Binding the SdhE surface with a nanobody

The site on SdhE, an FAD assembly factor from Pseudomonadota, poses a mixed chemical problem. Its helices place hydrophobic side chains beside arginines and glutamates, so a binder must cover greasy surface without stranding charges away from water.

Target sequence: MSGSMLSSAALDERRRRILFRAWRRGMREMDLVMGQFADANLPTMSESELDEFERLMEAPDPEVLAWIVGERPTPAVHDTPLFARIAAAPREARERANRDR

Starting nanobody sequence: EVQLVESGGGLVQPGGSLRLSCAASGFKFNFFDFSWVRQAPGKGLEWVAVIDTDGSTTDYVDSVKGRFTISRDNAKKSLYLQMNSLRAEDTAVYYCARHLPWDPPEDIGGAVRGQGTLVTVSS

The structures and binding effects described here may be plausible, but all are computed rather than measured. Numbering is sequential along each chain and follows no antibody scheme. Replacements are always in the binder, and each variant is built on and compared with the running best, initially the starting nanobody.

Is the nanobody predicted to be a worse binder after H99F? His99, in CDR3, has no steady contact with the target.

Result: Yes, it is predicted to bind worse. No reliable pose emerges, and the contacts do not explain the loss.

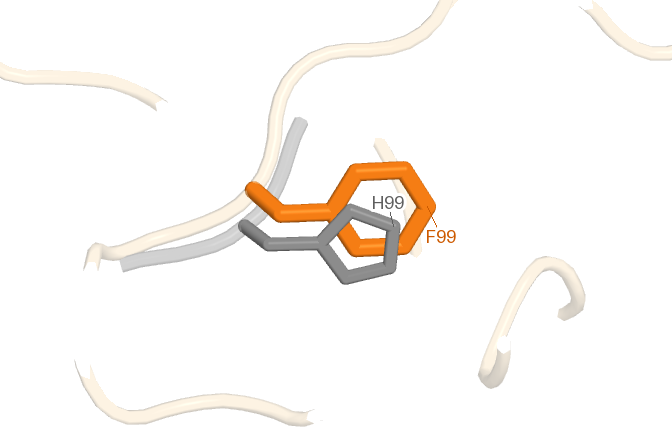
H99F, with the old side chain gray and the new one orange; target residues, blue in close-ups, are too distant to appear here. Throughout, dashed lines are the polar contacts of just the one model drawn; the text goes by what most predictions agree on, which may be fewer bonds.

Suppose F27Y is made in CDR1, where Phe27 grazes target Val69, Gly70 and Glu71. Would that be an upgrade?

Result: No, a large predicted downgrade, with no dependable pose. The added hydroxyl may disturb the loop's own packing.

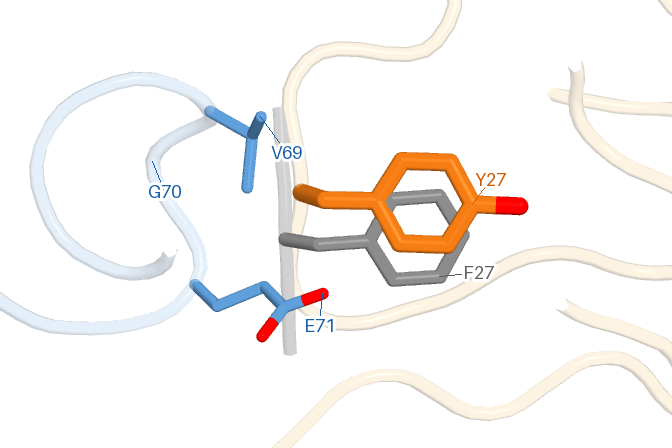
F27Y beside target Val69, Gly70 and Glu71.

Is modelled binding impaired by D52F? Asp52, in CDR2, only brushes target Arg94.

Result: Not at all; predicted binding is enhanced, and this becomes the running best. Phe52 rests against target Arg94 and Asn98, while binder Thr57 gains contact with target Asn98 and binder Pro101 with target Pro90. An aromatic face probably covers the arginine better than the short aspartate can.

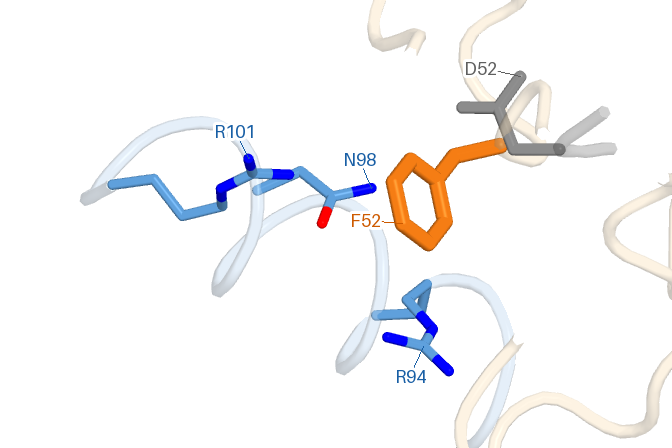
D52F beside target Arg94, Asn98 and Arg101.

After F52D, T53S and W102F, is the nanobody predicted to bind more or less avidly? Phe52 meets target Arg94 and Asn98, its neighbor Thr53 meets target Arg91, and Trp102 in CDR3 covers target Glu29, Leu32, Val33 and Pro90.

Result: Less avidly, the prediction suggests, and the pose is uncertain. Losing the Phe52 ring is a plausible cause, though it is not isolated here.

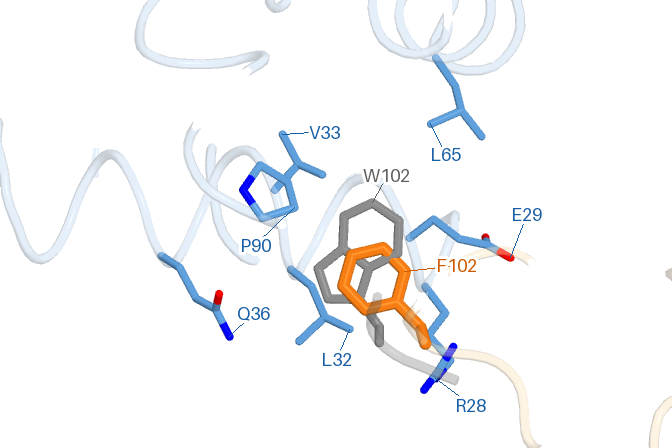
W102F among target Glu29, Leu32, Val33 and Pro90.

Are T57S, L100F and W102F expected to make a worse binder than the running best? Thr57 in CDR2 contacts target Asn98, Leu100 in CDR3 contacts target Glu29, and Trp102 covers the patch around target Leu32.

Result: No, predicted binding is about the same, and the variant is not kept. Ser57 only skims target Asn98, Phe100 adds target Leu65, and Phe102 trades target Glu29 for Gln36. Small gains and losses may cancel.

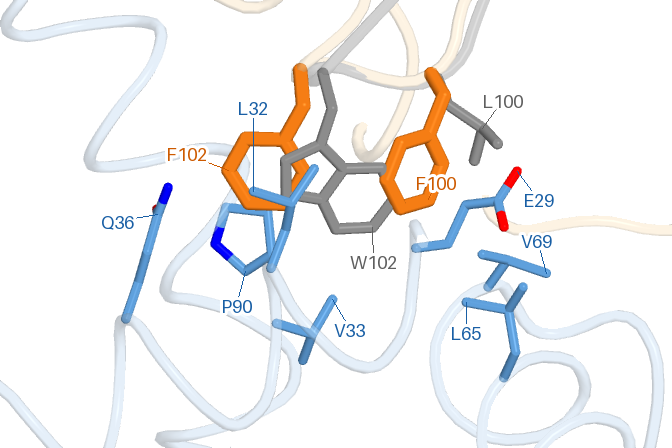
W102F and L100F with target Glu29, Leu32, Val33, Gln36 and Leu65.

Would swapping in W102V be an upgrade? Trp102 lies across target Glu29, Leu32, Val33 and Pro90.

Result: No, a steep downgrade is predicted, and the nanobody cannot be placed reliably. Valine is hydrophobic but probably too small to span a patch that tryptophan or phenylalanine can cover.

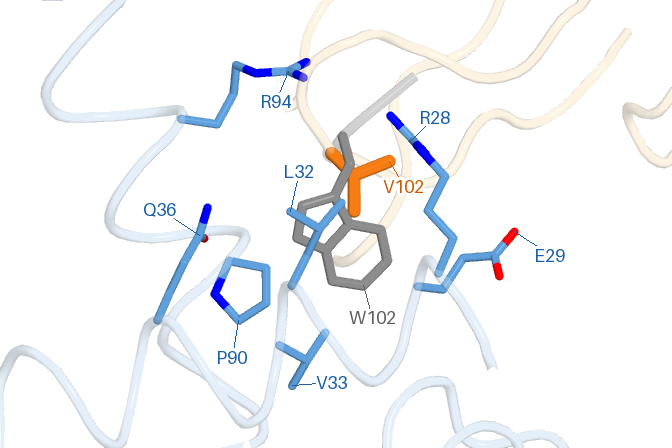
W102V near target Glu29, Leu32, Val33 and Pro90.

Do F31V, D33E and F52K impair predicted binding? In CDR1, Phe31 sits against target Ile68, Val69 and Pro90, and Asp33 forms a salt bridge with target Arg94. Phe52 covers that arginine and target Asn98.

Result: Yes, modelled binding is severely impaired, with no trustworthy pose. Lost hydrophobic bulk, altered salt bridge geometry or a positive charge beside the arginine could each contribute.

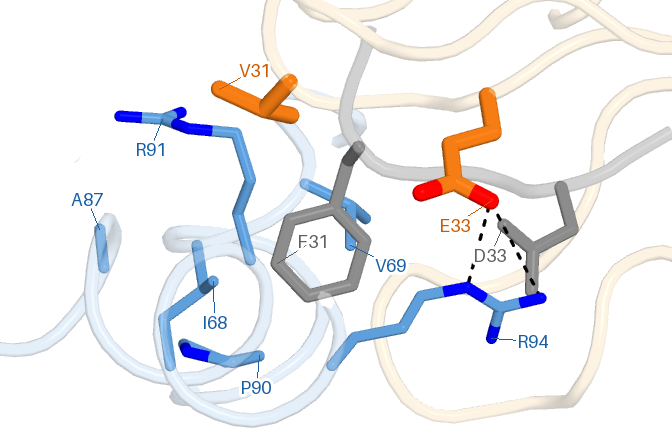
F31V and D33E with target Ile68, Val69, Pro90 and Arg94.

With N30Q and F52L, is computed binding more or less avid? Asn30 in CDR1 grazes target Arg91, and Phe52 leans on target Arg94 and Asn98.

Result: Far less avid, by prediction, and no clear pose forms. Leucine may be a poor substitute for a flat ring, but the two replacements cannot be separated.

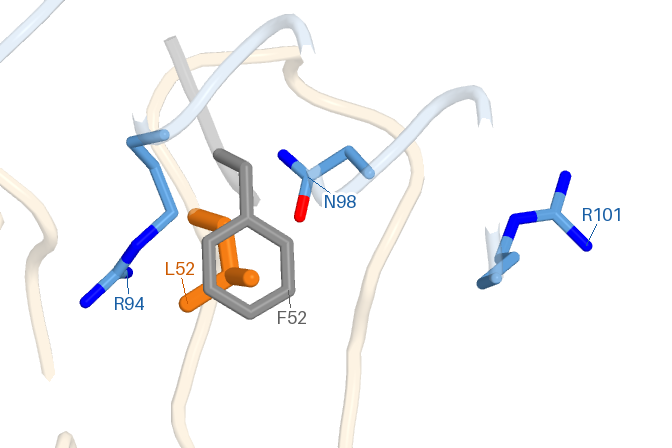
F52L beside target Arg94, Asn98 and Arg101.

Is the binder expected to be worse after K28M and N30E? Lys28 in CDR1 lies along target Ile68, Val69 and Gly70, hydrogen bonding to the backbone of the first two. Asn30 brushes target Arg91.

Result: Yes, it is predicted to bind far worse, with its placement unresolved. Methionine lacks lysine's hydrogen-bonding amine, which may matter, although Glu30 could share the blame.

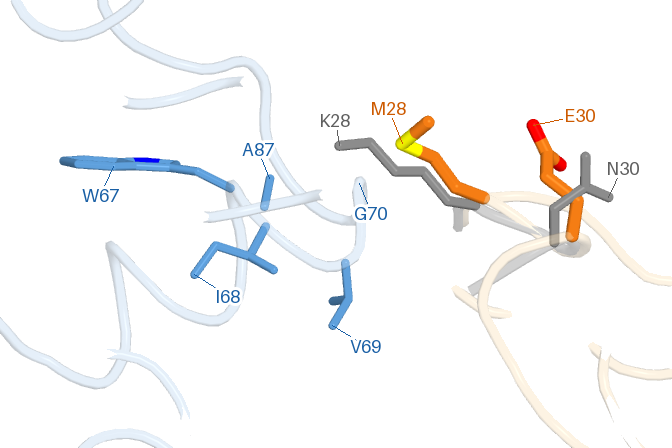
K28M and N30E laid onto the earlier design's pose, near target Ile68, Val69 and Gly70.

Suppose N30Y and P104D go in together. Is that an upgrade? Asn30 lightly touches target Arg91, and Pro104 in CDR3 has no lasting target contact.

Result: Yes, a large predicted upgrade, and both carry forward into the running best. Tyr30 still only grazes target Arg91 and Asp104 finds no steady partner, so the contacts do not explain the gain.

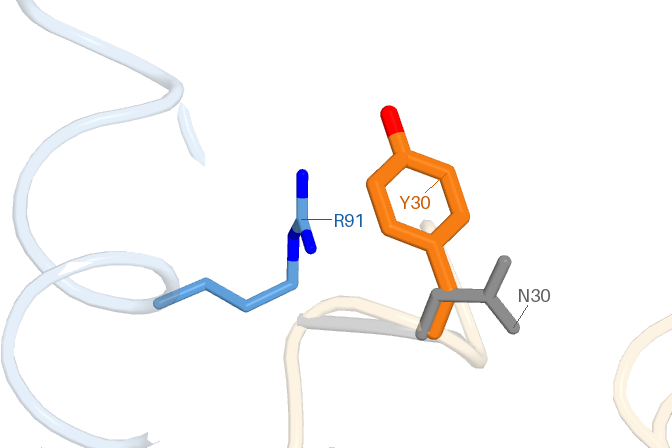
N30Y beside target Arg91.

Is modelled binding impaired by F52Q, T57R and R98Y? Phe52 contacts target Arg94 and, with Thr57, target Asn98. The binder's Arg98, in CDR3, forms a salt bridge with target Glu71.

Result: Yes, greatly impaired in the prediction, which settles on no firm pose. Removing both a ring and a salt bridge, while adding positive charge near target arginines, offers several possible causes.

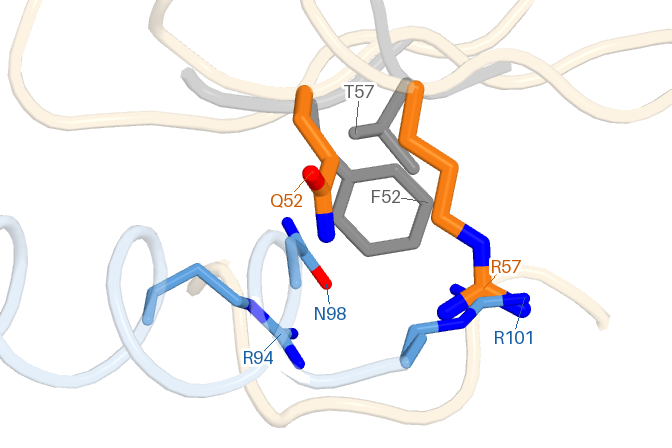
F52Q and T57R laid onto the earlier design's pose, near target Arg94, Asn98 and Arg101.

After G26A, L100F and W102F, is the nanobody predicted to bind more or less avidly? Gly26 in CDR1 skims target Gly70 and Glu71. Leu100 now only brushes target Glu29, Val69 and Arg94, while Trp102 covers its usual patch plus target Leu65.

Result: More avidly, as computed, making this the running best. Ala26 keeps the same light contacts, Phe100 presses on target Glu29, Leu65 and Val69, and Phe102 covers target Glu29, Leu32, Val33 and Pro90. Binder Pro101 also gains target Arg91. The two rings may share this surface well, but they brought no gain earlier alongside T57S, so Ala26, the retained Thr57 or the changed background may matter.

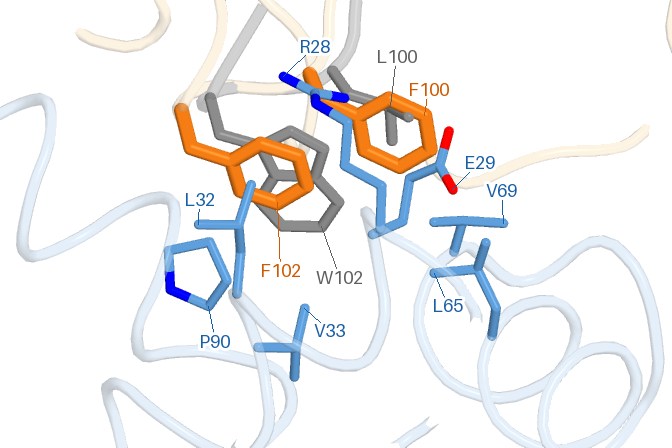
W102F and L100F with target Glu29, Leu32, Val33, Leu65, Val69 and Pro90.

Are A26Q, F52P and T57Y expected to leave a worse binder? Ala26 grazes target Gly70 and Glu71, Phe52 meets target Arg94 and Asn98, and Thr57 meets that same asparagine.

Result: Yes, much worse binding is predicted, without a convincing pose. Proline removes the aromatic face and may distort CDR2, though the other replacements could also hurt.

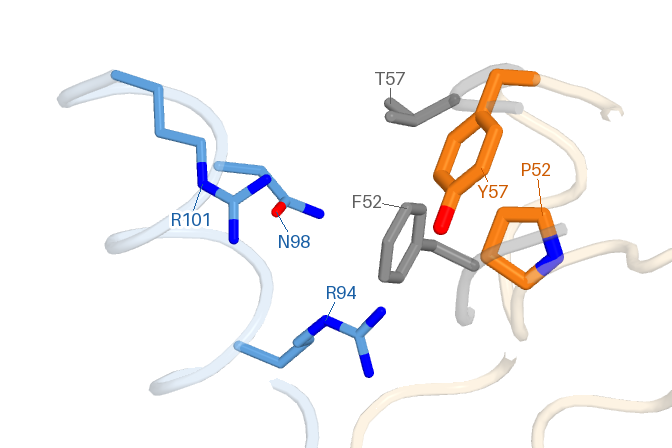
T57Y and F52P near target Arg94, Asn98 and Arg101.

Would D103Q be an upgrade? Asp103 in CDR3 forms a salt bridge with target Arg28 and a backbone hydrogen bond to target Arg94.

Result: No, a major predicted downgrade. Gln103 keeps the backbone bond but exchanges the salt bridge for a hydrogen bond to target Glu29, and binder Asp54 loses contact with target Glu95. The negative charge appears important here.

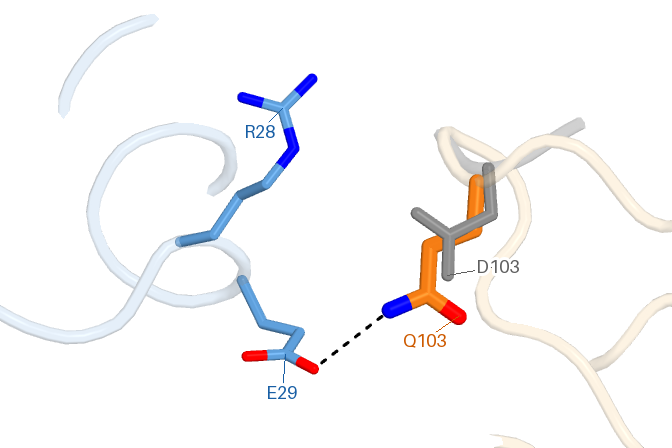
D103Q beside target Arg28 and Glu29.

Do F31Y and F100G impair computed binding? Phe31 rests on target Ile68, Val69 and Pro90, and Phe100 on target Glu29, Leu65 and Val69.

Result: Yes, predicted binding falls sharply. Tyr31 hydrogen bonds to the backbone of target Ala87 but leaves Pro90, Gly100 makes no steady contact, and CDR2 loses packing against target Arg94, Glu95 and Asn98. New hydrogen bonds apparently cannot repay the lost packing.

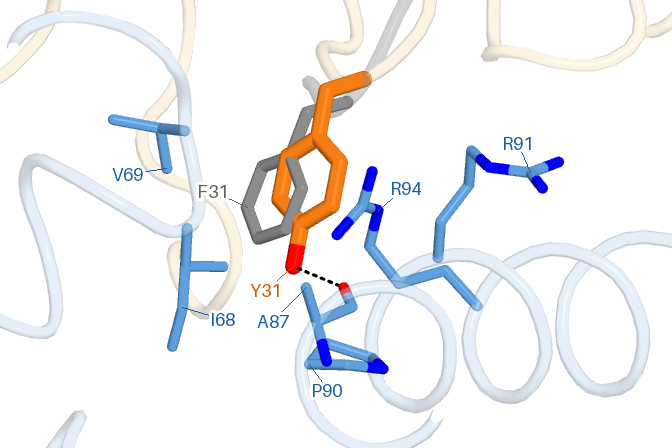
F31Y among target Ile68, Val69, Ala87 and Pro90.

Is predicted binding more or less avid after F31Y, F52D and T53S? Phe31 contacts target Ile68, Val69 and Pro90, and Phe52 target Arg94 and Asn98. Thr53 touches target Arg91 and hydrogen bonds to Glu95.

Result: Much less avid, according to the model. Tyr31 again trades target Pro90 for the Ala87 backbone, while Asp52 and Ser53 hold no steady contacts. Binder Asp54 and Thr57 also lose their packing, suggesting that CDR2 loosens its grip.

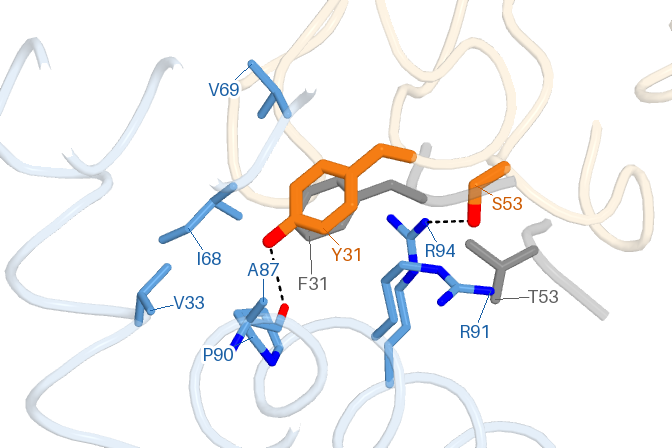
F31Y and T53S with target Ile68, Val69, Ala87 and Arg91.

Is the nanobody predicted to be a worse binder with Y30D, T57S and G109D? Tyr30 brushes target Arg91, Thr57 rests on target Asn98, and Gly109 in CDR3 has no stable target contact.

Result: Yes, it is expected to bind worse. Asp30 gains a salt bridge with target Arg91, Ser57 keeps its contact and Asp109 finds no steady partner. Binder Lys28 and Pro101 lose packing on target Ile68 and Arg91, respectively, which may outweigh the new charge pair.

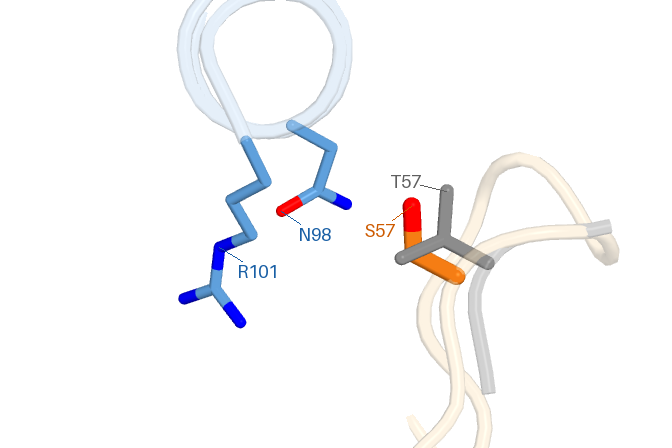
T57S beside target Asn98 and Arg101.

Suppose Y30D and F31Y are swapped in. Would modelled binding be upgraded? Tyr30 skims target Arg91, and Phe31 covers target Ile68, Val69 and Pro90.

Result: No, the prediction is a large downgrade. Asp30 makes a backbone hydrogen bond to target Arg91, and Tyr31 bonds to the target's Ala87 backbone while leaving Pro90. Binder Thr53 and Asp54 lose their hold on target Glu95. Accommodating the hydroxyl may shift the binder, though neither replacement is tested alone.

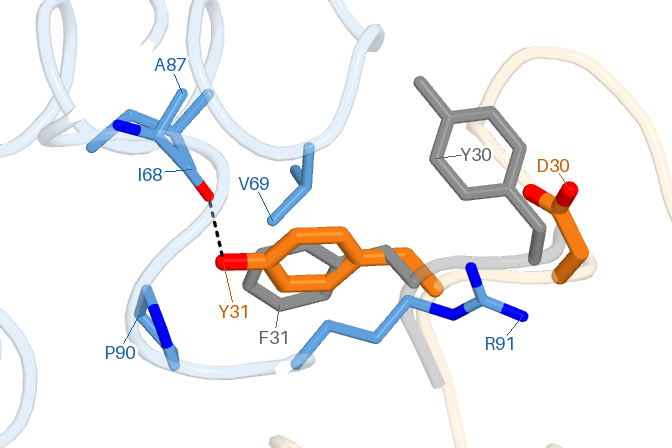
F31Y and Y30D with target Ile68, Val69, Ala87, Pro90 and Arg91.

Is predicted binding impaired by F31Y, T53S and P101L? Phe31 meets target Ile68, Val69 and Pro90, and Thr53 target Arg91 and Glu95. Pro101 in CDR3 nestles against target Pro90, Arg91 and Arg94.

Result: Yes, computed binding is impaired. Tyr31 bonds to the target's Ala87 backbone but leaves its hydrophobic partners, Ser53 hydrogen bonds to target Arg91 and Glu95, and Leu101 reaches target Glu29, Leu65 and Val69. Binder Phe52, Phe100 and Phe102 each lose some packing, so the new contacts may displace better ones.

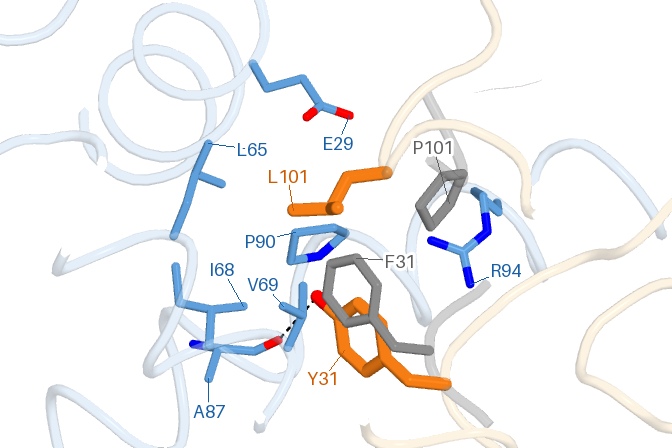
P101L and F31Y with target Glu29, Leu65, Val69, Ala87 and Pro90.

The overall best design carries G26A, N30Y, D52F, L100F, W102F and P104D. It is predicted to bind far better than the start, with a confidently modelled interface.

Final sequence: EVQLVESGGGLVQPGGSLRLSCAASAFKFYFFDFSWVRQAPGKGLEWVAVIFTDGSTTDYVDSVKGRFTISRDNAKKSLYLQMNSLRAEDTAVYYCARHFPFDDPEDIGGAVRGQGTLVTVSS

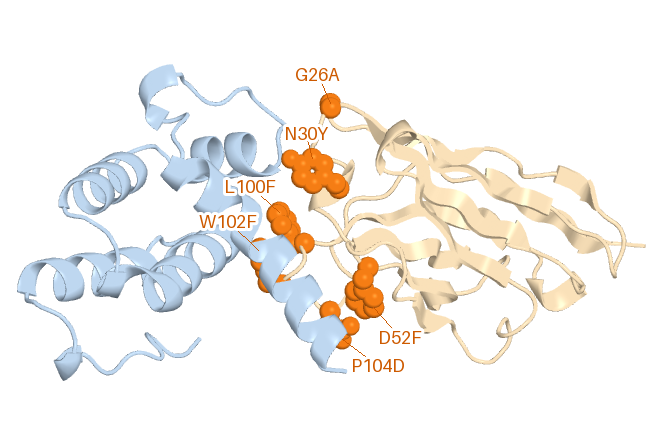
The whole final complex, with the target pale blue, the binder pale orange and side chains that differ from the start as orange spheres.

The predictions favor a binder that combines aromatic packing with well-placed charges. Phenylalanines at binder positions 31, 100 and 102 cover the target's Leu32, Val33, Leu65, Ile68, Val69 and Pro90, with tryptophan also serviceable at 102. Phe52 covers target Arg94 and Asn98, and an acidic side chain at 103 pairs with target Arg28. Single replacements give the clearest support for positions 52, 102 and 103.

The favored design also keeps salt bridges from binder Asp33 to target Arg94 and from binder Arg98 to target Glu71, along with the contacts of binder Lys28, Thr53 and Pro101. Its Tyr30 and Asp104 are favored as a pair, for reasons the contacts leave open.

The predictions argue against shrinking binder residue 102 to valine, neutralizing 103, giving up the ring at 52, or making F27Y or H99F. Every variant containing Tyr31 also fares worse, though always with other replacements present. On this surface, an extra hydrogen bond or salt bridge is not expected to help when it comes at the cost of established packing.